Engineer: The target is the ribosome assembly RNA-binding protein YhbY from Clostridia.
Target sequence: MITSKQRATLRSLANRLDTVMQIGKGGITESVITQAQQAISNKEMIKVRVLESALLTTREACEVLAEAIDAEPVQCIGSRFVLYKKNEKNPVIDLGK
Starting binder, a minibinder: HRSRAQLLREEVELEQTIPELKPRIEKLAPELKRLEALVAAAGGKERERLKKEAKKVRVPYKVAVNQHRGAREVLAEVRALLAQ

Structure prediction before any mutation:
Amino acid sequence: MITSKQRATLRSLANRLDTVMQIGKGGITESVITQAQQAISNKEMIKVRVLESALLTTREACEVLAEAIDAEPVQCIGSRFVLYKKNEKNPVIDLGK
Amino acid sequence: HRSRAQLLREEVELEQTIPELKPRIEKLAPELKRLEALVAAAGGKERERLKKEAKKVRVPYKVAVNQHRGAREVLAEVRALLAQ
Repeated sequence: MITSKQRATLRSLANRLDTVMQIGKGGITESVITQAQQAISNKEMIKVRVLESALLTTREACEVLAEAIDAEPVQCIGSRFVLYKKNEKNPVIDLGK
Repeated sequence: HRSRAQLLREEVELEQTIPELKPRIEKLAPELKRLEALVAAAGGKERERLKKEAKKVRVPYKVAVNQHRGAREVLAEVRALLAQ
């Protein structure tokens, strides 16, 4: 559970992220889910680009992938979305208090 | 700005994709409905187990449904452009 302040912090950090993966033809497959799980456990926050070939809107892709990897949606802007999942064992992002 | 040749290729691809998605949706929909009913009726550890099973079906179901709508929308756009 993240607060409004923590969400604002995540969105600020998200603006600086580079895209780490893309969703293209085939949509959200098992391979895409595994790739996202690995990336988000290392970085806690990932930016994903949705290609037109995915035949999914950015919001649709965001919501489905977030459910698949138990992550929280942070933002959806244009063809990109950002997910956050805290690594309880080795936290990387400082959300403050 | 897509060429007519590109639009024709897209039309063929979408006409092939849509029939592949429909049987997938039809197979997954009743399975998901059954699992969601079992989740609603269960409690404790069994409910948590069933939620995980339901997610394994819900994710590919949502992808297929959303892609089917997306493919139909793009096909309609492509056909409208080809008719010009």

Analyst: Nothing here has been measured in a lab: the structures are computed, and each effect is called from how a structure prediction model scores the interface.

Engineer: The first variant changes the starting design at two helix 2 positions, K55M and Q67F. What does the pair do to the predicted strength of the complex?

Analyst: It weakens it, by a large predicted margin. In the start, binder K55 lies against the target's E67 and forms a salt bridge with D70, while Q67 hydrogen-bonds to the backbone of A54 and touches L55 and L56. The variant has no reliable predicted placement, so its new contacts can't be read. Both edits swap a polar group for a greasy one, which probably costs those polar links. The start remains the best design so far.

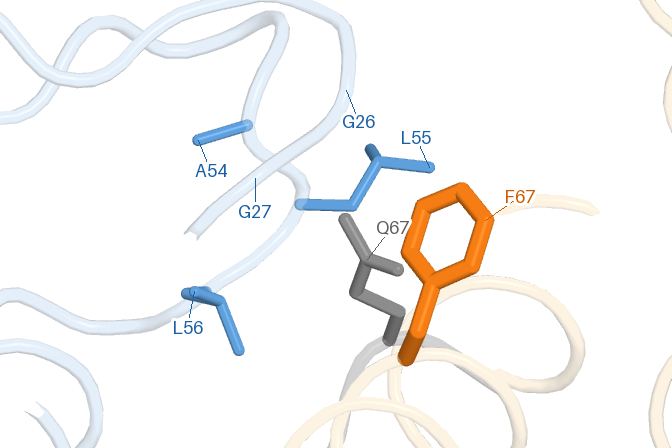
Close-up of Q67F with target residues G26, G27, A54, L55 and L56; the old side chain is gray, the new one orange and the target blue. Only one of the repeated predictions is pictured each time, with dashes for its possible hydrogen bonds; the text follows the consensus of the predictions, so the two can differ.

Engineer: Next, E10Q and R24A on helix 1 with V59I on helix 2. Would you expect them to loosen this binder's hold on the target?

Analyst: No, the hold is predicted to tighten, a plain gain. V59 touches the target's E67 and A68; I59 keeps both and adds V64. The larger greasy side chain probably suits that patch. Positions 10 and 24 have no steady target contact before or after, so their share is unknown. All three edits carry forward.

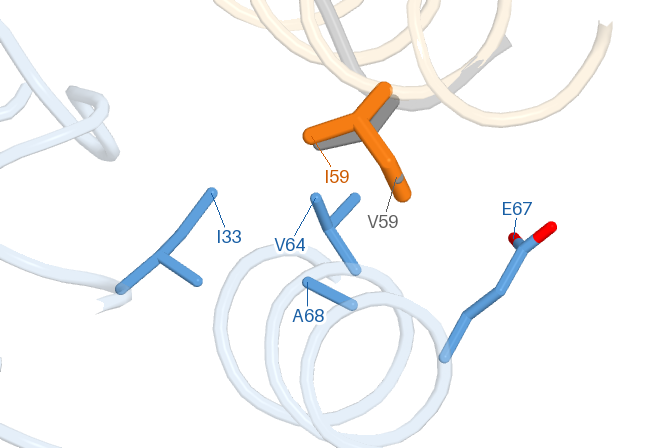
Close-up of V59I with target residues I33, V64, E67 and A68.

Engineer: From that design, L14A on helix 1 comes with I59V and K62M on helix 2. What verdict would you give for binding the target?

Analyst: Unfavourable; predicted binding goes down, a plain loss. L14 rests on the target's L55, and A14 loses that contact. V59 keeps only A68. M62 still touches V64 but gives up K62's salt bridge with E67, as an uncharged side chain must. Three contacts shrink together, so the loss can't be divided among them. The best design so far is unchanged.

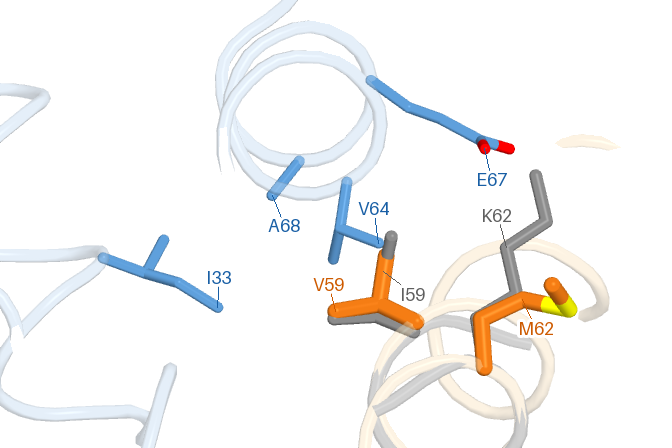
Close-up of I59V and K62M with target residues I33, V64, E67 and A68.

Engineer: What do T17N on helix 1 and K55R and I59V on helix 2 do to the predicted strength of the complex?

Analyst: They weaken it, with a large predicted drop. K55 in the best design so far also hydrogen-bonds to the backbone of E67. R55 still lies against E67 but loses that bond and the salt bridge with D70, so positive charge alone seems not to be enough here. V59 loses V64, N17 loses a faint touch on L55, and the unedited L14 comes away from L55 too. The design to beat stays the same.

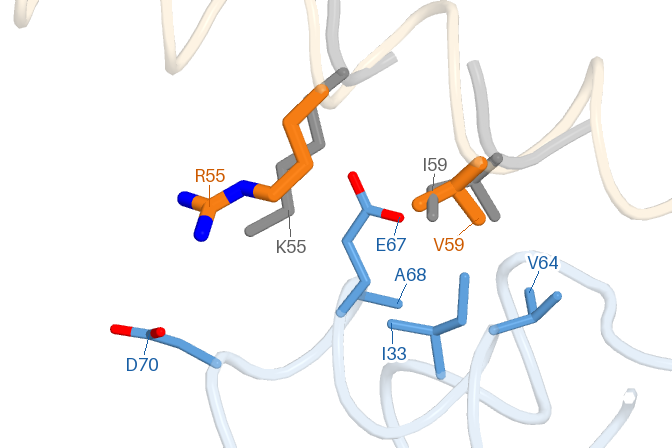
Close-up of I59V and K55R with target residues I33, V64, E67, A68 and D70.

Engineer: Q67D and R69W, both on helix 2: would you expect them to loosen the binder's hold?

Analyst: Yes, it loosens greatly in the prediction. Q67 bonds to the backbone of A54 and touches L55 and L56; R69 makes a salt bridge with the target's E60. The variant's placement is too uncertain to show what replaces them. Tryptophan has no charge to offer E60, a likely part of the loss. Neither edit is kept.

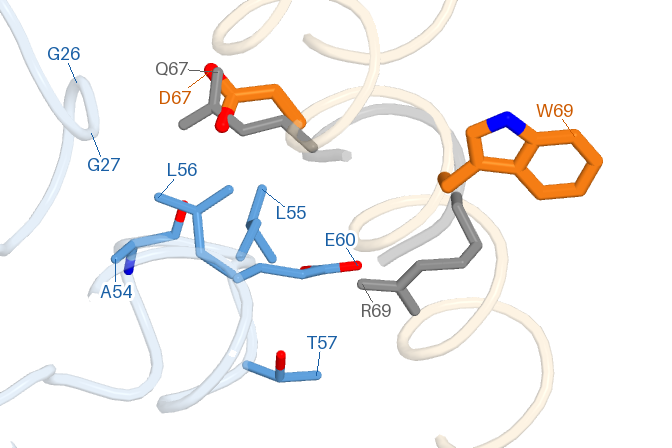
Close-up of Q67D and R69W, the variant laid onto the earlier design's pose, with target residues G26, G27, A54, L55, L56, T57 and E60.

Engineer: K55Q and R69A, again on helix 2. What verdict would you give them for binding the target?

Analyst: Unfavourable; predicted binding falls a long way. Q55 keeps the hydrogen bond to the backbone of E67 but loses the salt bridge with D70. A69 has no steady contact, so the link to E60 goes as well. Losing two charge pairs at once probably hurts, though the variant can't say which matters more. The best design so far holds.

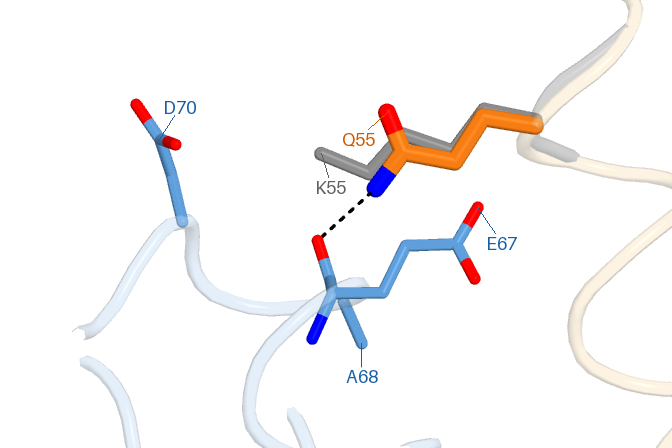
Close-up of K55Q with target residues E67, A68 and D70.

Engineer: What do K55L and K62E, on the same helix, do to the predicted strength of the complex?

Analyst: They weaken it, and the predicted loss is large. K55 pairs with D70, and K62 pairs with E67 while touching V64. The variant isn't placed with confidence, so its contacts are unknown. Still, L55 carries no charge, and E62 would bring negative charge towards a negative E67, which likely repels. Both lysines stay.

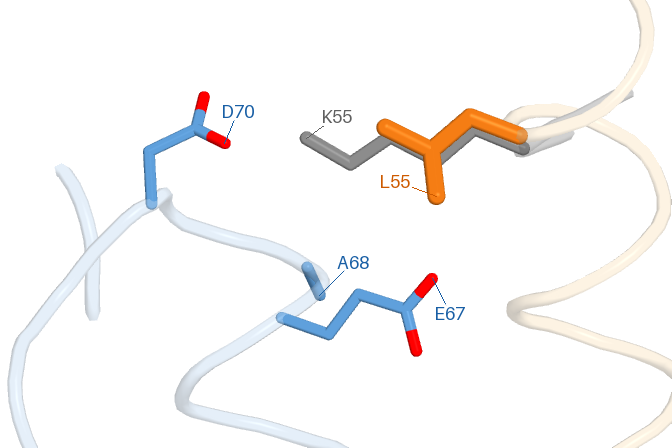
Close-up of K55L, the variant laid onto the earlier design's pose, with target residues E67, A68 and D70.

Engineer: Now E13P on helix 1, with V63I and R69K on helix 2. Would you expect these to loosen the hold?

Analyst: Yes, it is predicted to loosen by a wide margin, yet the contacts don't show why. I63 touches the target's I28 and V64 more firmly than V63 does, and K69 keeps the salt bridge with E60. P13, like E13, has no steady contact. Proline tends to disturb helices, so helix 1 may suffer, but that is only an inference. None of the three is adopted.

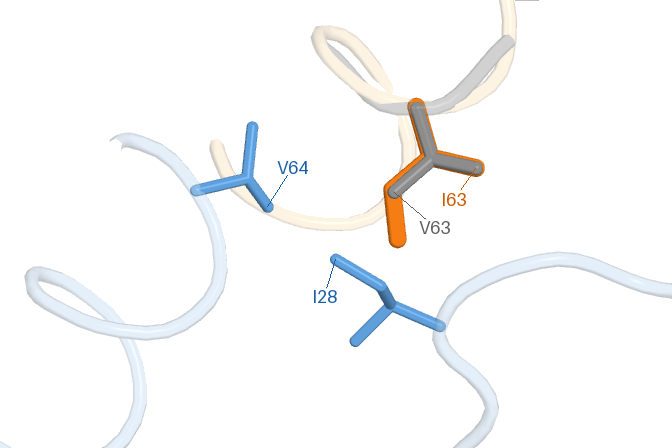
Close-up of V63I with target residues I28 and V64.

Engineer: K55Y and N66W, both on helix 2: what verdict for binding the target?

Analyst: Unfavourable; predicted binding drops sharply. Y55 only grazes E67 and loses the D70 salt bridge. W66 gains, touching E60, E63 and V64 where N66 touches E60 alone, and the unedited K62 picks up a salt bridge with E63. More contact at 66 doesn't rescue the variant, perhaps because tyrosine can't replace lysine's charge. The best design so far stands.

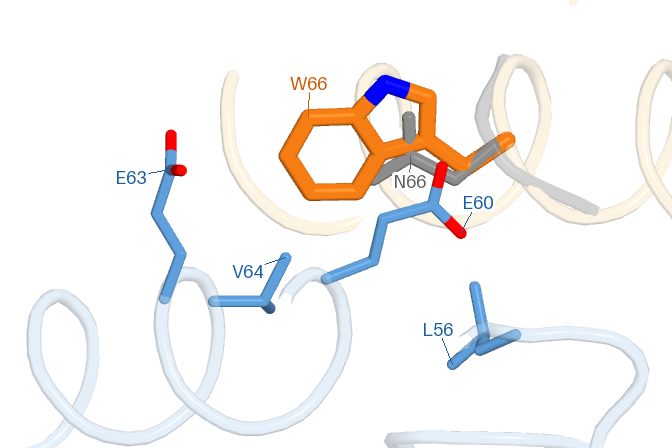
Close-up of N66W with target residues L56, E60, E63 and V64.

Engineer: Three helix 2 edits: R58L, N66R and V74P. What do they do to the predicted strength of the complex?

Analyst: They weaken it, heavily by the prediction. R58 forms a salt bridge with the target's E67, and uncharged L58 merely grazes it, a probable cost. R66 still touches E60. P74 loses a faint brush with L55, and K62 loses its contact with V64. The edits can't be separated, and none is carried forward.

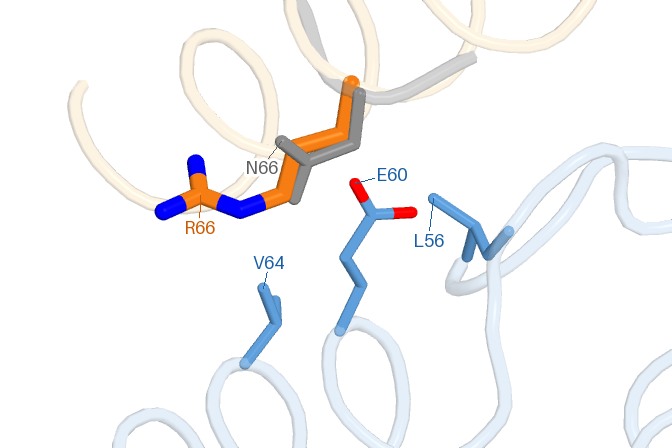
Close-up of N66R with target residues L56, E60 and V64.

Engineer: R58V and K62N, also on helix 2. Would you expect them to loosen the binder's hold?

Analyst: Yes, greatly, in the prediction. R58 and K62 both pair with the target's E67, and K62 also touches V64. With no dependable placement for the variant, the new contacts are unreadable, but neither replacement carries a charge, so both salt bridges are presumably lost. The best design so far keeps its pair.

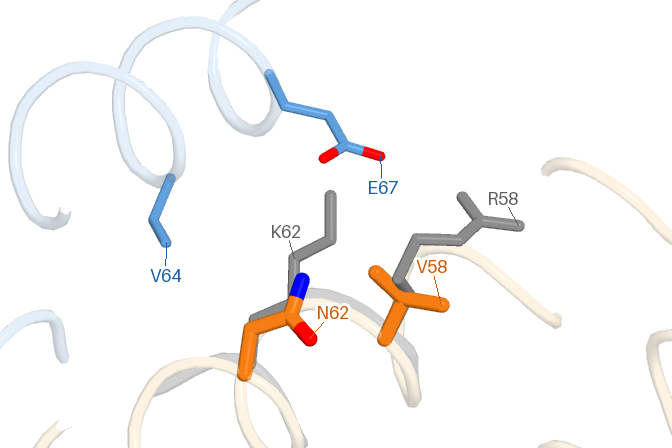
Close-up of K62N and R58V with target residues V64 and E67.

Engineer: L14Y on helix 1 and A71I on helix 2: what verdict for binding the target?

Analyst: Unfavourable; predicted binding goes down, plainly rather than drastically. L14's contact with the target's L55 disappears in Y14. I71 turns A71's light touch on L55 into a firm one, and the unedited E13 gains a salt bridge with the target's K25. Those gains don't make up the difference; the bulkier, more polar tyrosine may fit poorly beside L55. Both edits are dropped.

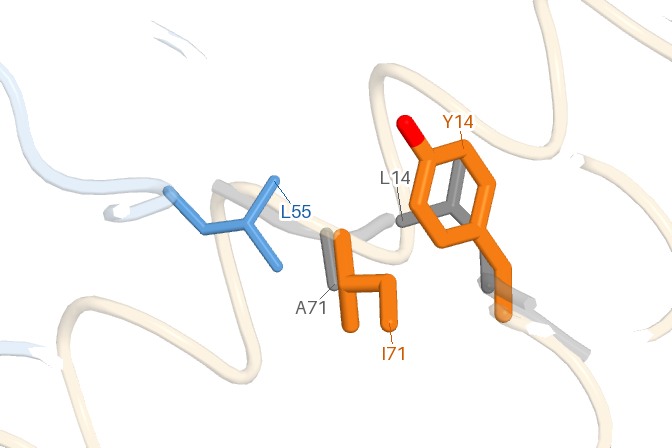
Close-up of A71I and L14Y with target residue L55.

Engineer: What do I59S and V63M, on helix 2, do to the predicted strength of the complex?

Analyst: They weaken it, by a large predicted margin. Small, polar S59 only skims V64 and A68, where I59 rests on both and on E67. M63 gains firm contact with G27, I28 and L56, but K62 loses V64. The lost greasy contact at 59 is a likely cause, though the pair was tried together. The best design so far is unchanged.

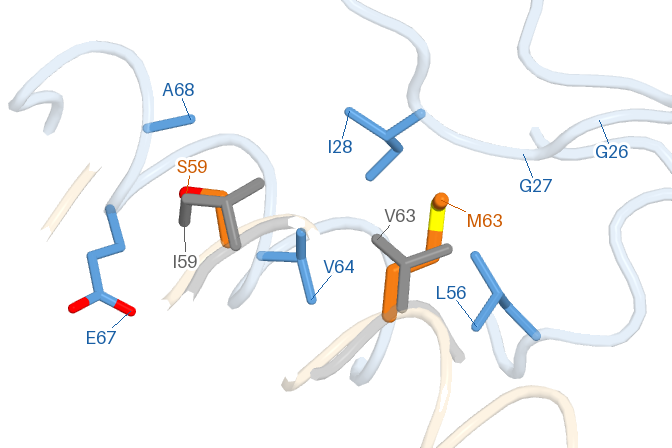
Close-up of V63M and I59S with target residues G26, G27, I28, L56, V64, E67 and A68.

Engineer: K62R, N66R and R69A, all on helix 2. Would you expect them to loosen the hold?

Analyst: Yes, by a wide predicted margin, despite new charge pairs. R62 bridges to E63 and E67, and R66 to E60 and E63. Against that, A69 drops R69's salt bridge with E60, and L14 comes off L55. The contacts don't fully explain so large a loss. None of these edits stays.

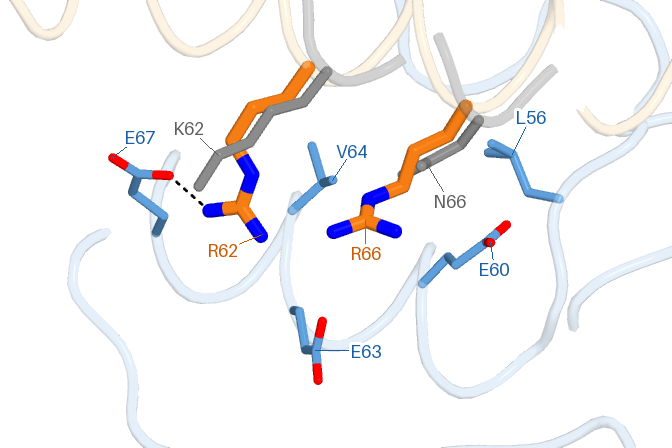
Close-up of N66R and K62R with target residues L56, E60, E63, V64 and E67.

Engineer: V63A and N66D, on helix 2: what verdict for binding the target?

Analyst: Unfavourable; predicted binding falls far. D66 sets a negative charge close to the target's negative E60, which probably repels. A63 grazes I28, L56 and V64 much as V63 does. Elsewhere, I59 loses V64 and Q67 loses L55. The design to beat still has N66.

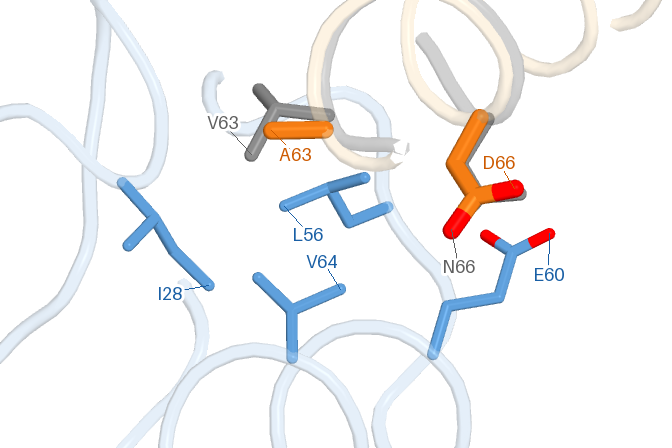
Close-up of N66D and V63A with target residues I28, L56, E60 and V64.

Engineer: N66H and G70N, on helix 2. What do they do to the predicted strength of the complex?

Analyst: They strengthen it, a plain predicted gain. H66 keeps E60, adds a hydrogen bond to it and reaches L56. G70 barely meets L55; N70 rests on it, bonds to its backbone and also bonds to E60. A71 now touches L55 as well. Polar side chains that can hydrogen-bond seem to suit this spot, though the two edits can't be ranked. Both carry forward.

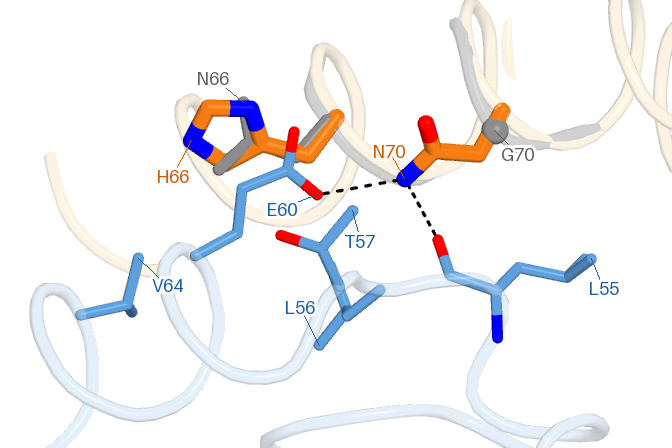
Close-up of N66H and G70N with target residues L55, L56, T57, E60 and V64.

Engineer: On that design, I59L, H66F and A71L. Would you expect them to loosen the hold?

Analyst: Yes, greatly, in the prediction. F66 touches L56, E60, E63 and V64, but can't keep histidine's hydrogen bond to E60. L59 loses V64, and N70 loses its contact with L55, while L71 still touches L55. K62 gains a salt bridge with E63 and V63 gains V64, without rescuing the variant. The lost hydrogen bond is one plausible cause among several.

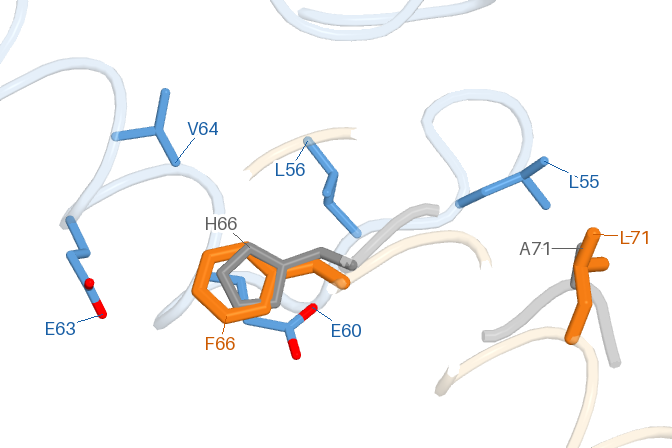
Close-up of H66F and A71L with target residues L55, L56, E60, E63 and V64.

Engineer: Which design is the overall best, then?

Analyst: The one carrying E10Q, R24A, V59I, N66H and G70N, predicted to be far better than the start.
Final sequence: HRSRAQLLRQEVELEQTIPELKPAIEKLAPELKRLEALVAAAGGKERERLKKEAKKVRIPYKVAVHQHRNAREVLAEVRALLAQ

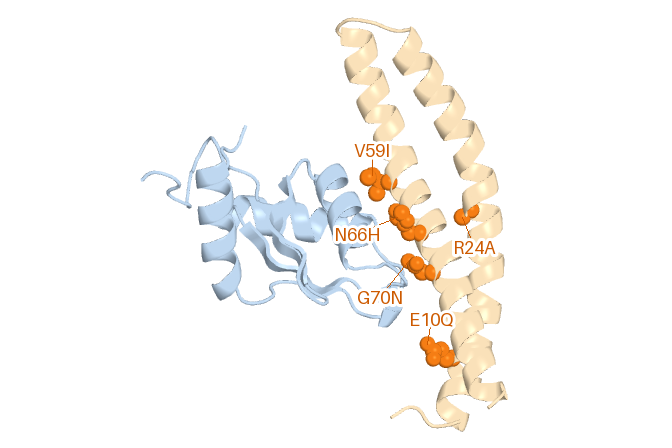
The whole final complex, target pale blue and binder pale orange, with the side chains that differ from the start as orange spheres.

Engineer: What does this target want from a binder?

Analyst: The predictions favor a helix 2 that matches the target's acidic side chains with positive ones. K55 pairs with D70, R58 and K62 with E67, and R69 with E60. Every variant that replaces one of them is predicted to do worse, even K55R, K62R and R69K, though always alongside other edits.

Between those charges, position 59 favors isoleucine against V64, E67 and A68; valine, leucine and serine all appear in weaker variants. On helix 1, L14 suits the target's L55 better than alanine or tyrosine seems to. Q67 is best left alone, since neither phenylalanine nor aspartate gives a confident complex.

At 66 and 70, favor side chains that hydrogen-bond near E60 and L55, as histidine and asparagine do together. Avoid negative charge facing E60 or E67, and don't count on extra bulk or extra contacts: W66, F66 and M63 all touch more of the target, in variants predicted to bind far worse.